The binder covers a mostly helical surface of ClpS, the ATP-dependent Clp protease adapter protein, here from Bacteroidota. A methionine and a phenylalanine form a nonpolar patch on this surface, bordered by acidic side chains, a histidine and a tyrosine.

Target sequence: MIFYNSIKDYEDPKRQYEEEVLVLDDTDEVYKIVLHNDDIHTFDYVIDCLIEICKHTLEQAEQCTMLVHYKGKCTVKTGSLDLLKPMHEKLLSRELSSEIV

Starting minibinder, 90 residues: SHREMREAFEAARRFIDALPTGTPEELRRLFEEAKRRVEALSRESREGQDVKEALEEVYRRKMSGASEASVRAAADELYEAFLEYLRSIQ

In silico complex, binder last:
């Protein structure tokens, strides 16, 4: 049935009565990949993964890897779920502790 | 340089990770290795000198018997100094 497509479930008006239009503009850009510290992998291994998978510059990868180690986690990419899912899957395949939030 | 910074960071990390359980001999060995790597950074800039000073403060506090919290605070300052050094070599 056309009127009950999977995307239309956002139209539950009771949950989101205060942001009917504006929320749609932001929802696709809210997701983030967070990398958590695992103490298993070397500094260089994590840097190389971030450059290869998340397309970081060397500086971005170094800063994120230091923050992962120092703060326990770092946001490594933001974007739509379609963009982030394949990156997240590759990070997991490299045994890194990736999470989409 | 980025390579020297990464080598120094790894050596410092090994020293920091050993603080809770390392023998005095092991801690001295790890500290001396970290200090050797950090010395290269300290000759490049003020930010590198800040890394060296922060590393030495961790060791000083640990070997003087400072509280675990005080030693950890010094380790946090060392990590912050590394981040500032990274920014400085852009």
């Amino acid at each position: 049935m056309i009127f009950y497509n999977s995307i239309k479930d956002y139209e539950d008006p009771k949950r989101q009565y205060e942001e009917e239009v504006l929320v749609l503009d932001d929802t696709d850009e809210v997701y983030k990949i967070v990398l958590h510290n695992d103490d298993i992998h070397t500094f260089d291994y994590v840097i190389d993964c971030l450059i290869e998978i998340c397309k970081h510059t060397l500086e971005q990868a170094e800063q994120c890897t230091m923050l992962v180690h120092y703060k326990g986690k770092c946001t490594v990419k933001t974007g739509s779920l379609d963009l982030l899912k394949p990156m997240h899957e590759k990070l997991l395949s490299r045994e890194l502790s990736s999470e989409i939030v | 340089s980025h390579r020297e910074m990464r080598e120094a960071f790894e050596a410092a990390r090994r020293f920091i990770d050993a603080l809770p359980t390392g023998t005095p001999e092991e801690l001295r060995r790890l500290f001396e290795e970290a200090k050797r790597r950090v010395e290269a950074l300290s000759r490049e800039s003020r930010e590198g000198q800040d890394v060296k000073e922060a590393l030495e403060e961790v060791y000083r506090r640990k070997m003087s018997g400072a509280s675990e919290a005080s030693v950890r605070a010094a380790a946090d300052e060392l990590y912050e100094a590394f981040l500032e050094y990274l920014r400085s070599i852009q």

The binder presents helices 1 and 4. From helix 1, M5 and F9 cover the target's M66, with F9 also reaching target F43, while R6 and R13 form salt bridges. From helix 4, Y79, L83 and L86 lie along the target helix that carries E62, M66 and Y70. All structures and outcomes here come from computation, and none was measured in the laboratory. Every swap is in the binder, and each mutant is built on, and compared with, the best design so far.

## Mutant 1: L83→H/L86→A

With L83→H/L86→A, predicted binding is much weaker. Originally L83 rests on target M66, and L86 on target E62 and Q63, but the mutant has no reliable bound structure. Histidine brings polarity beside a methionine and alanine removes most of a side chain, so either could spoil the packing of helix 4.

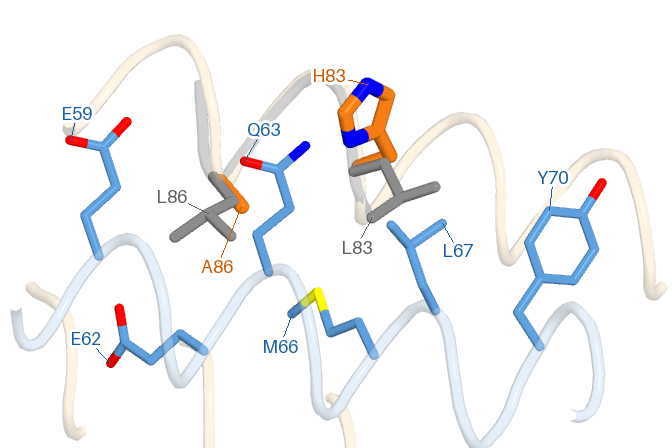
L83→H/L86→A overlaid on the earlier pose near target E62, Q63 and M66, with old side chains gray, new ones orange and target residues blue. These views use one predicted model apiece and draw its polar contacts as dashes; the text goes by what most predictions agree on, which may be fewer bonds.

## Mutant 2: R13→M

R13→M is predicted to be beneficial. The arginine forms a salt bridge with target D39 and leans on target H69. Methionine gives up the bridge and lies against both H69 and Y70, while the backbone of binder A75 gains a hydrogen bond to that tyrosine. A flexible, uncharged chain may suit these rings well enough to outweigh the lost ion pair. The swap is carried forward.

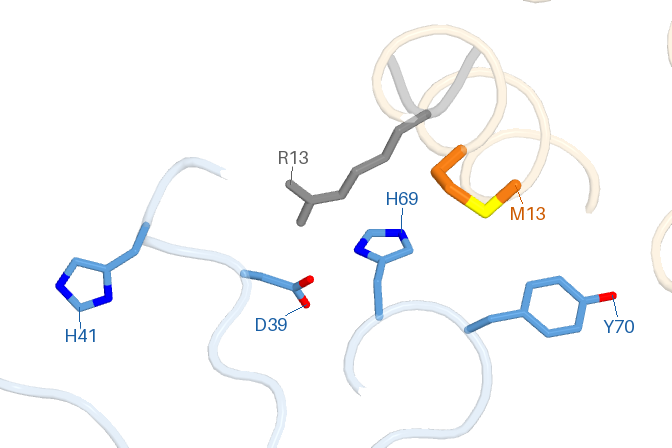
R13→M with target D39, H41, H69 and Y70.

## Mutant 3: A66→E/Q90→W

The pair A66→E/Q90→W is expected to reduce affinity sharply. Binder A66 sits in a loop without lasting target contact, whereas Q90, the last residue of the chain, touches target E59. The mutant cannot be placed with confidence. Location makes the bulky tryptophan the likelier cause, though this pair does not separate the two swaps.

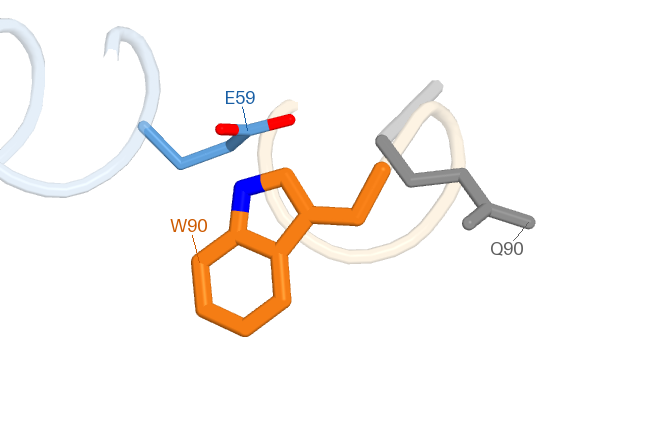
Q90→W beside target E59.

## Mutant 4: Q90→W

On its own, Q90→W is computed to be highly unfavorable. The glutamine's contact with target E59 gives way to an uncertain complex, so this swap is enough to do the harm. A large indole may be hard to accommodate at this polar edge, given the rest of the current sequence.

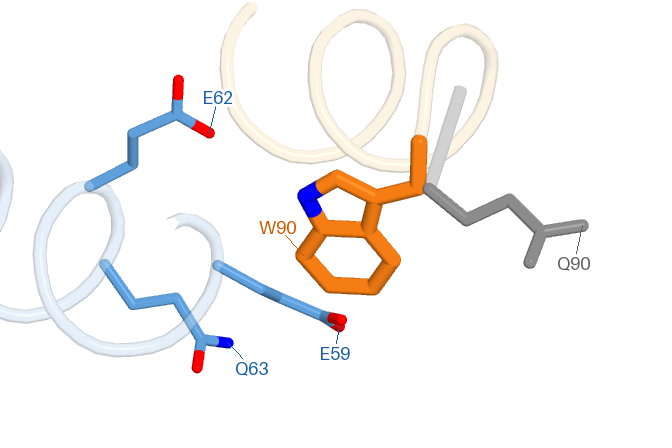
Q90→W with target E59, E62 and Q63.

## Mutant 5: K35→R/E53→R

K35→R/E53→R is predicted to be neutral. These positions, in helices 2 and 3, make no persistent contact with the target before or after, which probably explains why even a charge reversal goes unnoticed. Neither swap is kept.

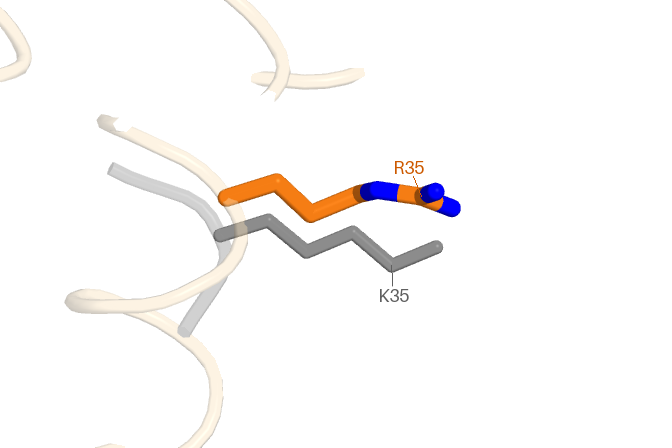
K35→R, with no target residue near enough to draw.

## Mutant 6: E53→R/Q90→W

Combining E53→R/Q90→W makes predicted binding far weaker. E53 lies off the interface and Q90 against target E59, and no dependable complex emerges once they change. Since R53 was tolerated in the previous pair and W90 was damaging alone, the tryptophan is the probable cause.

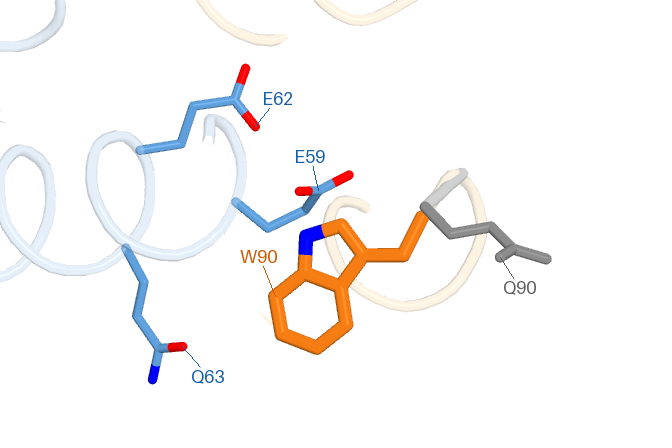
Q90→W near target E59, E62 and Q63.

## Mutant 7: D50→R/A75→K

D50→R/A75→K is expected to enhance affinity. Position 50, in helix 3, has no stable target contact in either form, and position 75, in helix 4, loses its backbone hydrogen bond to target Y70. Binder D76 also loses hydrogen bonding to that tyrosine, while binder F82 takes over from Y79 in touching target M66.

These contacts do not readily explain the gain. Both swaps make the binder more positive, which may suit an acidic surface, but neither can be credited alone. Both are kept.

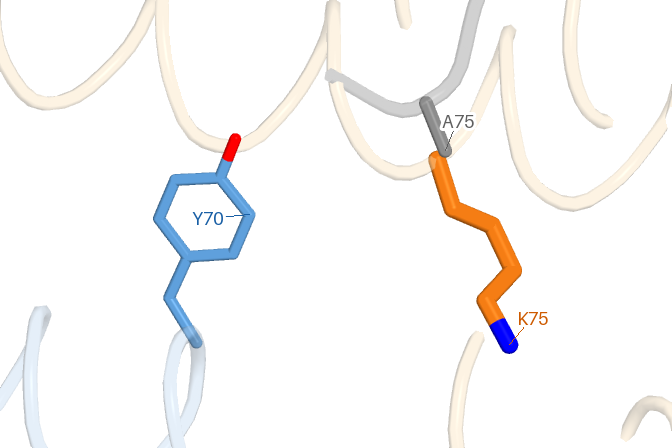
A75→K beside target Y70.

## Mutant 8: L83→Y/Q90→R

The swaps L83→Y/Q90→R are predicted to be very damaging. In the best design so far, L83 fits against target M66 and Y70, and Q90 meets target E59. The mutant's position is unresolved. Arginine would seem a natural partner for glutamate, so crowding by the larger tyrosine is a plausible, unproven explanation.

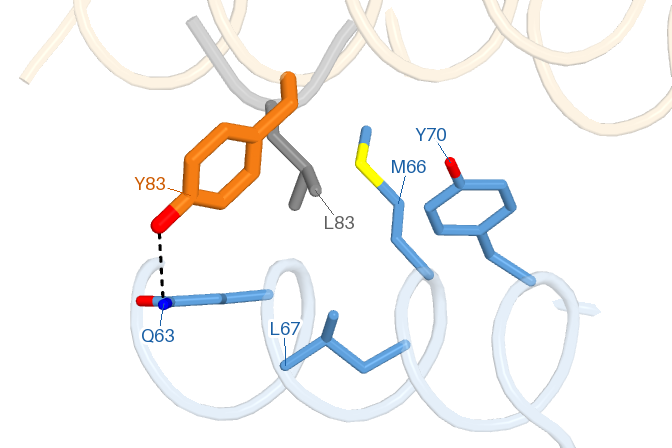
L83→Y among target Q63, M66, L67 and Y70.

## Mutant 9: R6→N/E10→Y/D76→E

Predicted binding is much weaker after R6→N/E10→Y/D76→E. Beforehand, R6 forms a salt bridge with target D44 and touches I47 and E62, E10 hydrogen bonds to the backbone of target F43, and D76 lies against target Y70. No trustworthy arrangement remains. Asparagine is short and neutral and cannot replace the salt bridge, though the other swaps may contribute too.

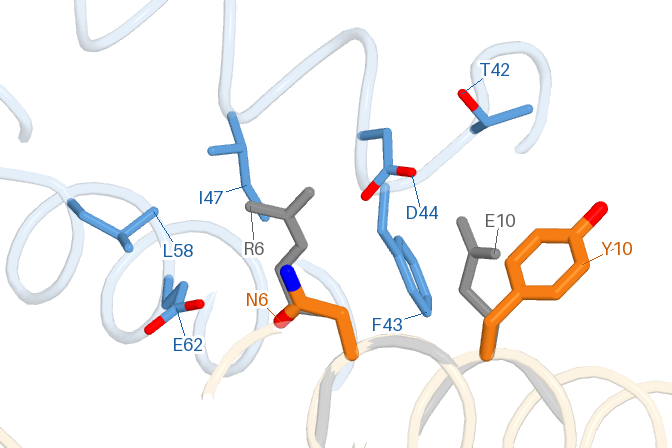
R6→N/E10→Y superimposed on the earlier pose, with target F43, D44, I47 and E62.

## Mutant 10: F9→V/E10→D

F9→V/E10→D is computed to be strongly unfavorable. F9 spans the target's F43 and M66, and E10 also leans on F43. With both shortened, the binder finds no convincing placement. Valine probably cannot reach across the nonpolar patch, and both new residues are poorer helix formers than those they replace.

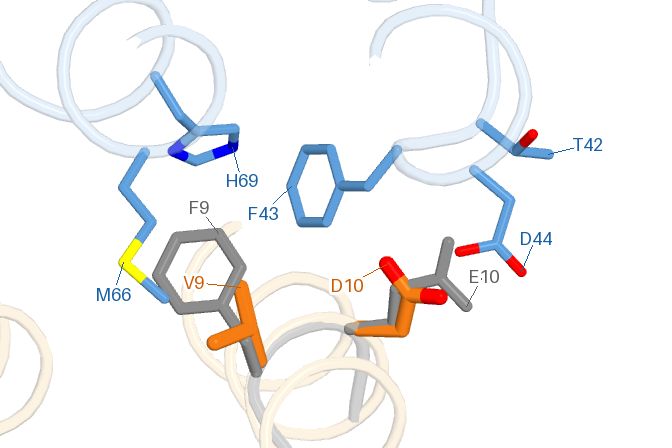
F9→V/E10→D laid over the earlier pose, near target F43, D44 and M66.

## Mutant 11: M13→K/L83→I

A large loss of affinity is expected from M13→K/L83→I. M13 had been lying on target H69, and L83 on target M66 and Y70; the new contacts cannot be read reliably. Lysine restores a positive charge where replacing arginine helped. Isoleucine keeps leucine's size but branches nearer the backbone, which may alter the fit. Either could be responsible.

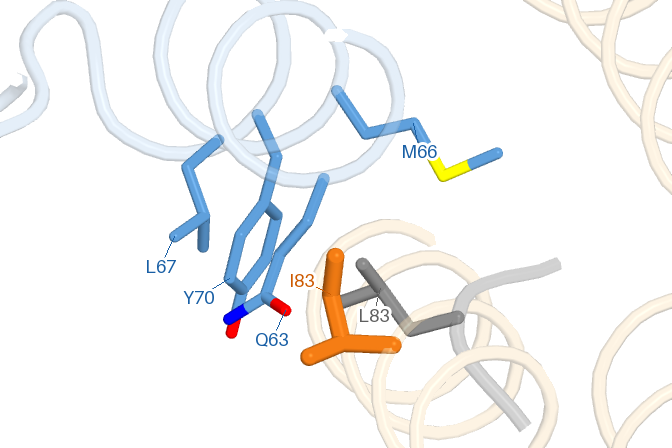
L83→I with target Q63, M66, L67 and Y70.

## Mutant 12: M5→Y/V38→I

M5→Y/V38→I is predicted to be severely deleterious. M5 sits against target E62 and M66, while V38, in helix 2, is outside the interface. The mutant yields no credible complex. A rigid ring may not fit where methionine can bend, although an effect of I38 on the binder's own fold is not excluded.

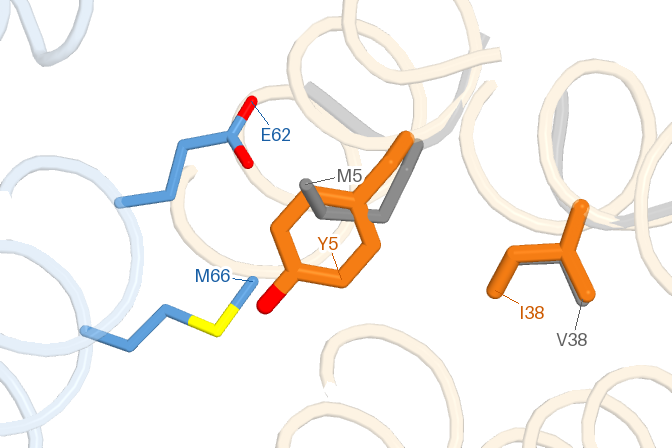
M5→Y/V38→I overlaid on the earlier pose, with target E62 and M66.

## Mutant 13: M5→L/R87→K/Q90→W

With M5→L/R87→K/Q90→W, predicted binding is stronger. L5 keeps methionine's contact with target M66 but leaves E62, and binder F82 also comes off M66. Position 87 stays clear of the target. W90 now lies across target Q63 as well as E59.

The tryptophan that was damaging alone is thus accommodated, perhaps by laying its flat ring on the carbon stems of these polar side chains. L5, K87 or the R50 and K75 acquired in the meantime could make the difference, so a swap has to be judged in its context. All three swaps are carried forward.

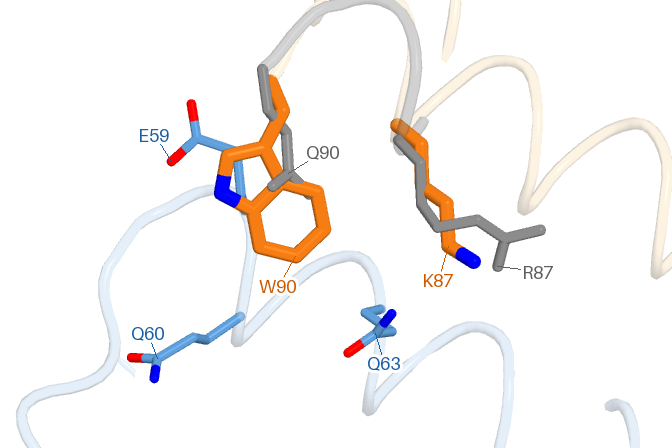
R87→K/Q90→W with target E59, Q60 and Q63.

## Mutant 14: F9→V/M13→L/L86→Y

F9→V/M13→L/L86→Y is expected to reduce affinity greatly. It disturbs F9 on target F43 and M66, M13 on target H69, and L86 on target E62 and Q63, leaving the binding mode uncertain. Valine at position 9 again accompanies a large loss, which suggests that the ring matters, but the swap is never tested alone and Y86 could also crowd the target helix.

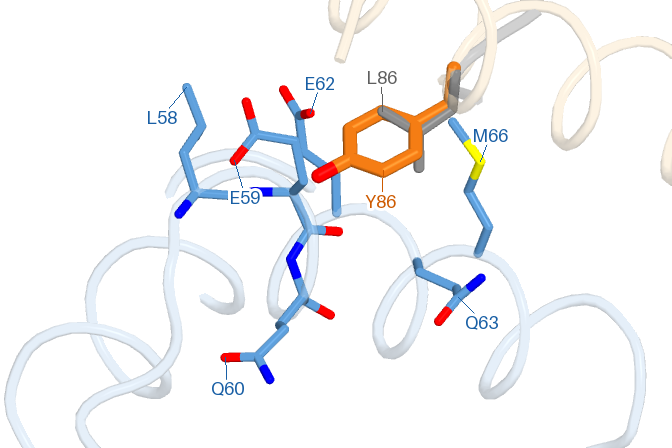
L86→Y set on the earlier pose, near target E59, E62, Q63 and M66.

## Mutant 15: R6→K/Y79→A

The pair R6→K/Y79→A is computed to be very unfavorable. R6 bridges the target's D44 and E62, and Y79 hydrogen bonds to target H69 while resting against it and Y70. The mutant has no well-defined complex. Lysine keeps the charge but lacks the broad guanidinium group that can engage both acids, and alanine removes the ring altogether. Either loss could account for the result.

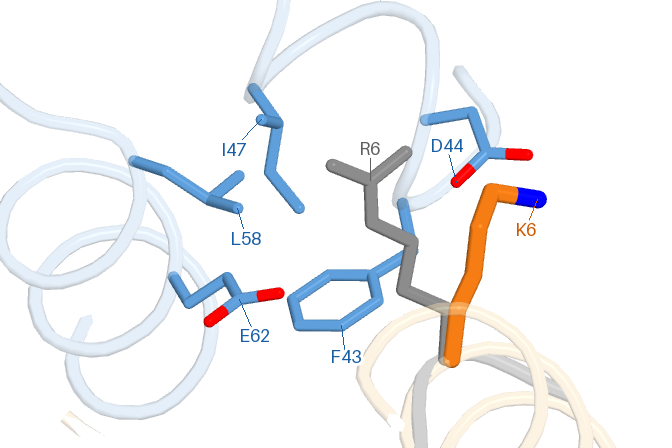
R6→K superimposed on the earlier pose, with target D44, I47 and E62.

## Mutant 16: E10→N/K87→A

E10→N/K87→A is predicted to be advantageous. Like the glutamate, N10 touches target F43, and it adds a hydrogen bond to target D44. Position 87 still makes no regular target contact, and binder F82 returns to target M66. Replacing an acid near D44 with a neutral hydrogen bond donor plausibly relieves repulsion, though alanine may also help by stabilizing helix 4. Both swaps are kept.

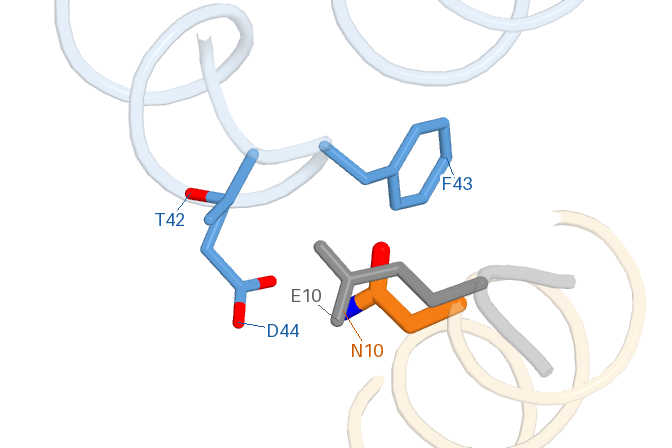
E10→N beside target T42, F43 and D44.

## Mutant 17: H2→R/E80→Y

Predicted binding becomes far weaker with H2→R/E80→Y. H2 nestles against target L58, E59 and E62 and hydrogen bonds to the last, while E80 touches and hydrogen bonds to target Y70. The mutant cannot be positioned reliably. Both replacements are larger and may disrupt these fits, even though arginine's charge looks suited to the nearby acids.

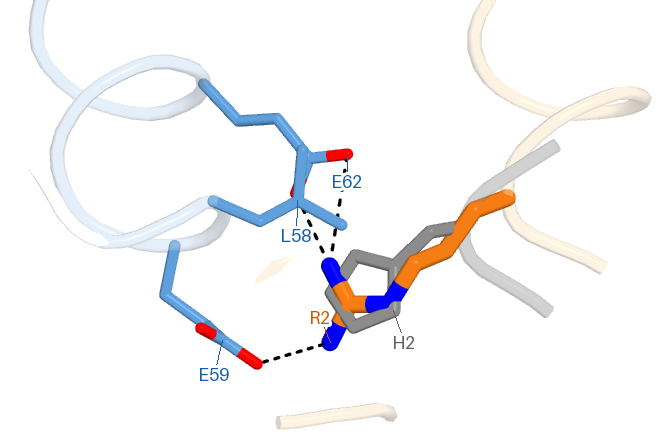
H2→R with target L58, E59 and E62.

## The resulting design

Mutant 16 is the best overall, with predicted binding much stronger than at the start and a confidently modelled interface. It carries M5→L/E10→N/R13→M/D50→R/A75→K/R87→A/Q90→W.

Final sequence: SHRELREAFNAAMRFIDALPTGTPEELRRLFEEAKRRVEALSRESREGQRVKEALEEVYRRKMSGASEASVRAAKDELYEAFLEYLASIW

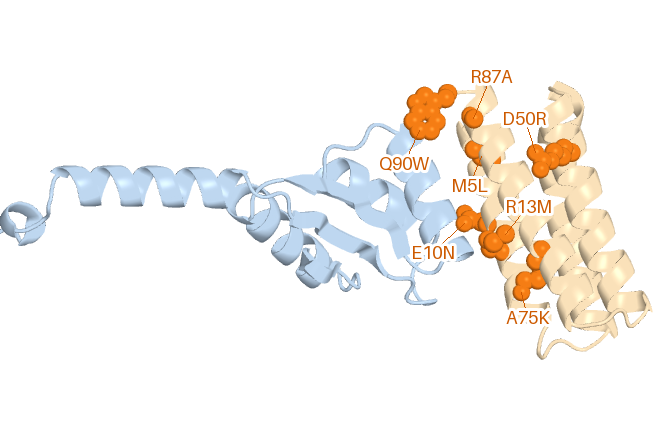
The final complex, with the target pale blue, the binder pale orange and side chains that differ from the start as orange spheres.

## What this surface wants

The predictions favor a nonpolar center, with binder L5, F9, F82, L83 and L86 gathered around target M66 and the ring of F9 extending to target F43. At the target's H69 and Y70, they favor an uncharged methionine at position 13, alongside Y79 and E80, which combine packing with hydrogen bonds.

Along the acidic border, the favored design offers specific partners: H2 for target E62, R6 for target D44 and E62, and a neutral amide at position 10 for D44. Extra positive charge outside the contact area may help. Tryptophan at position 90 can cover target E59, Q60 and Q63, but it is favored only in the later background, with L5, R50, K75 and no arginine at 87.

The predictions argue against shrinking F9 or Y79, placing tyrosine at 5, 83 or 86, and replacing H2, R6, E80 or L83. Even the conservative R6→K and L83→I appear in mutants with large predicted losses. Each of these warnings comes from combined swaps, so they mark positions to treat with care without fixing the cost of any one change.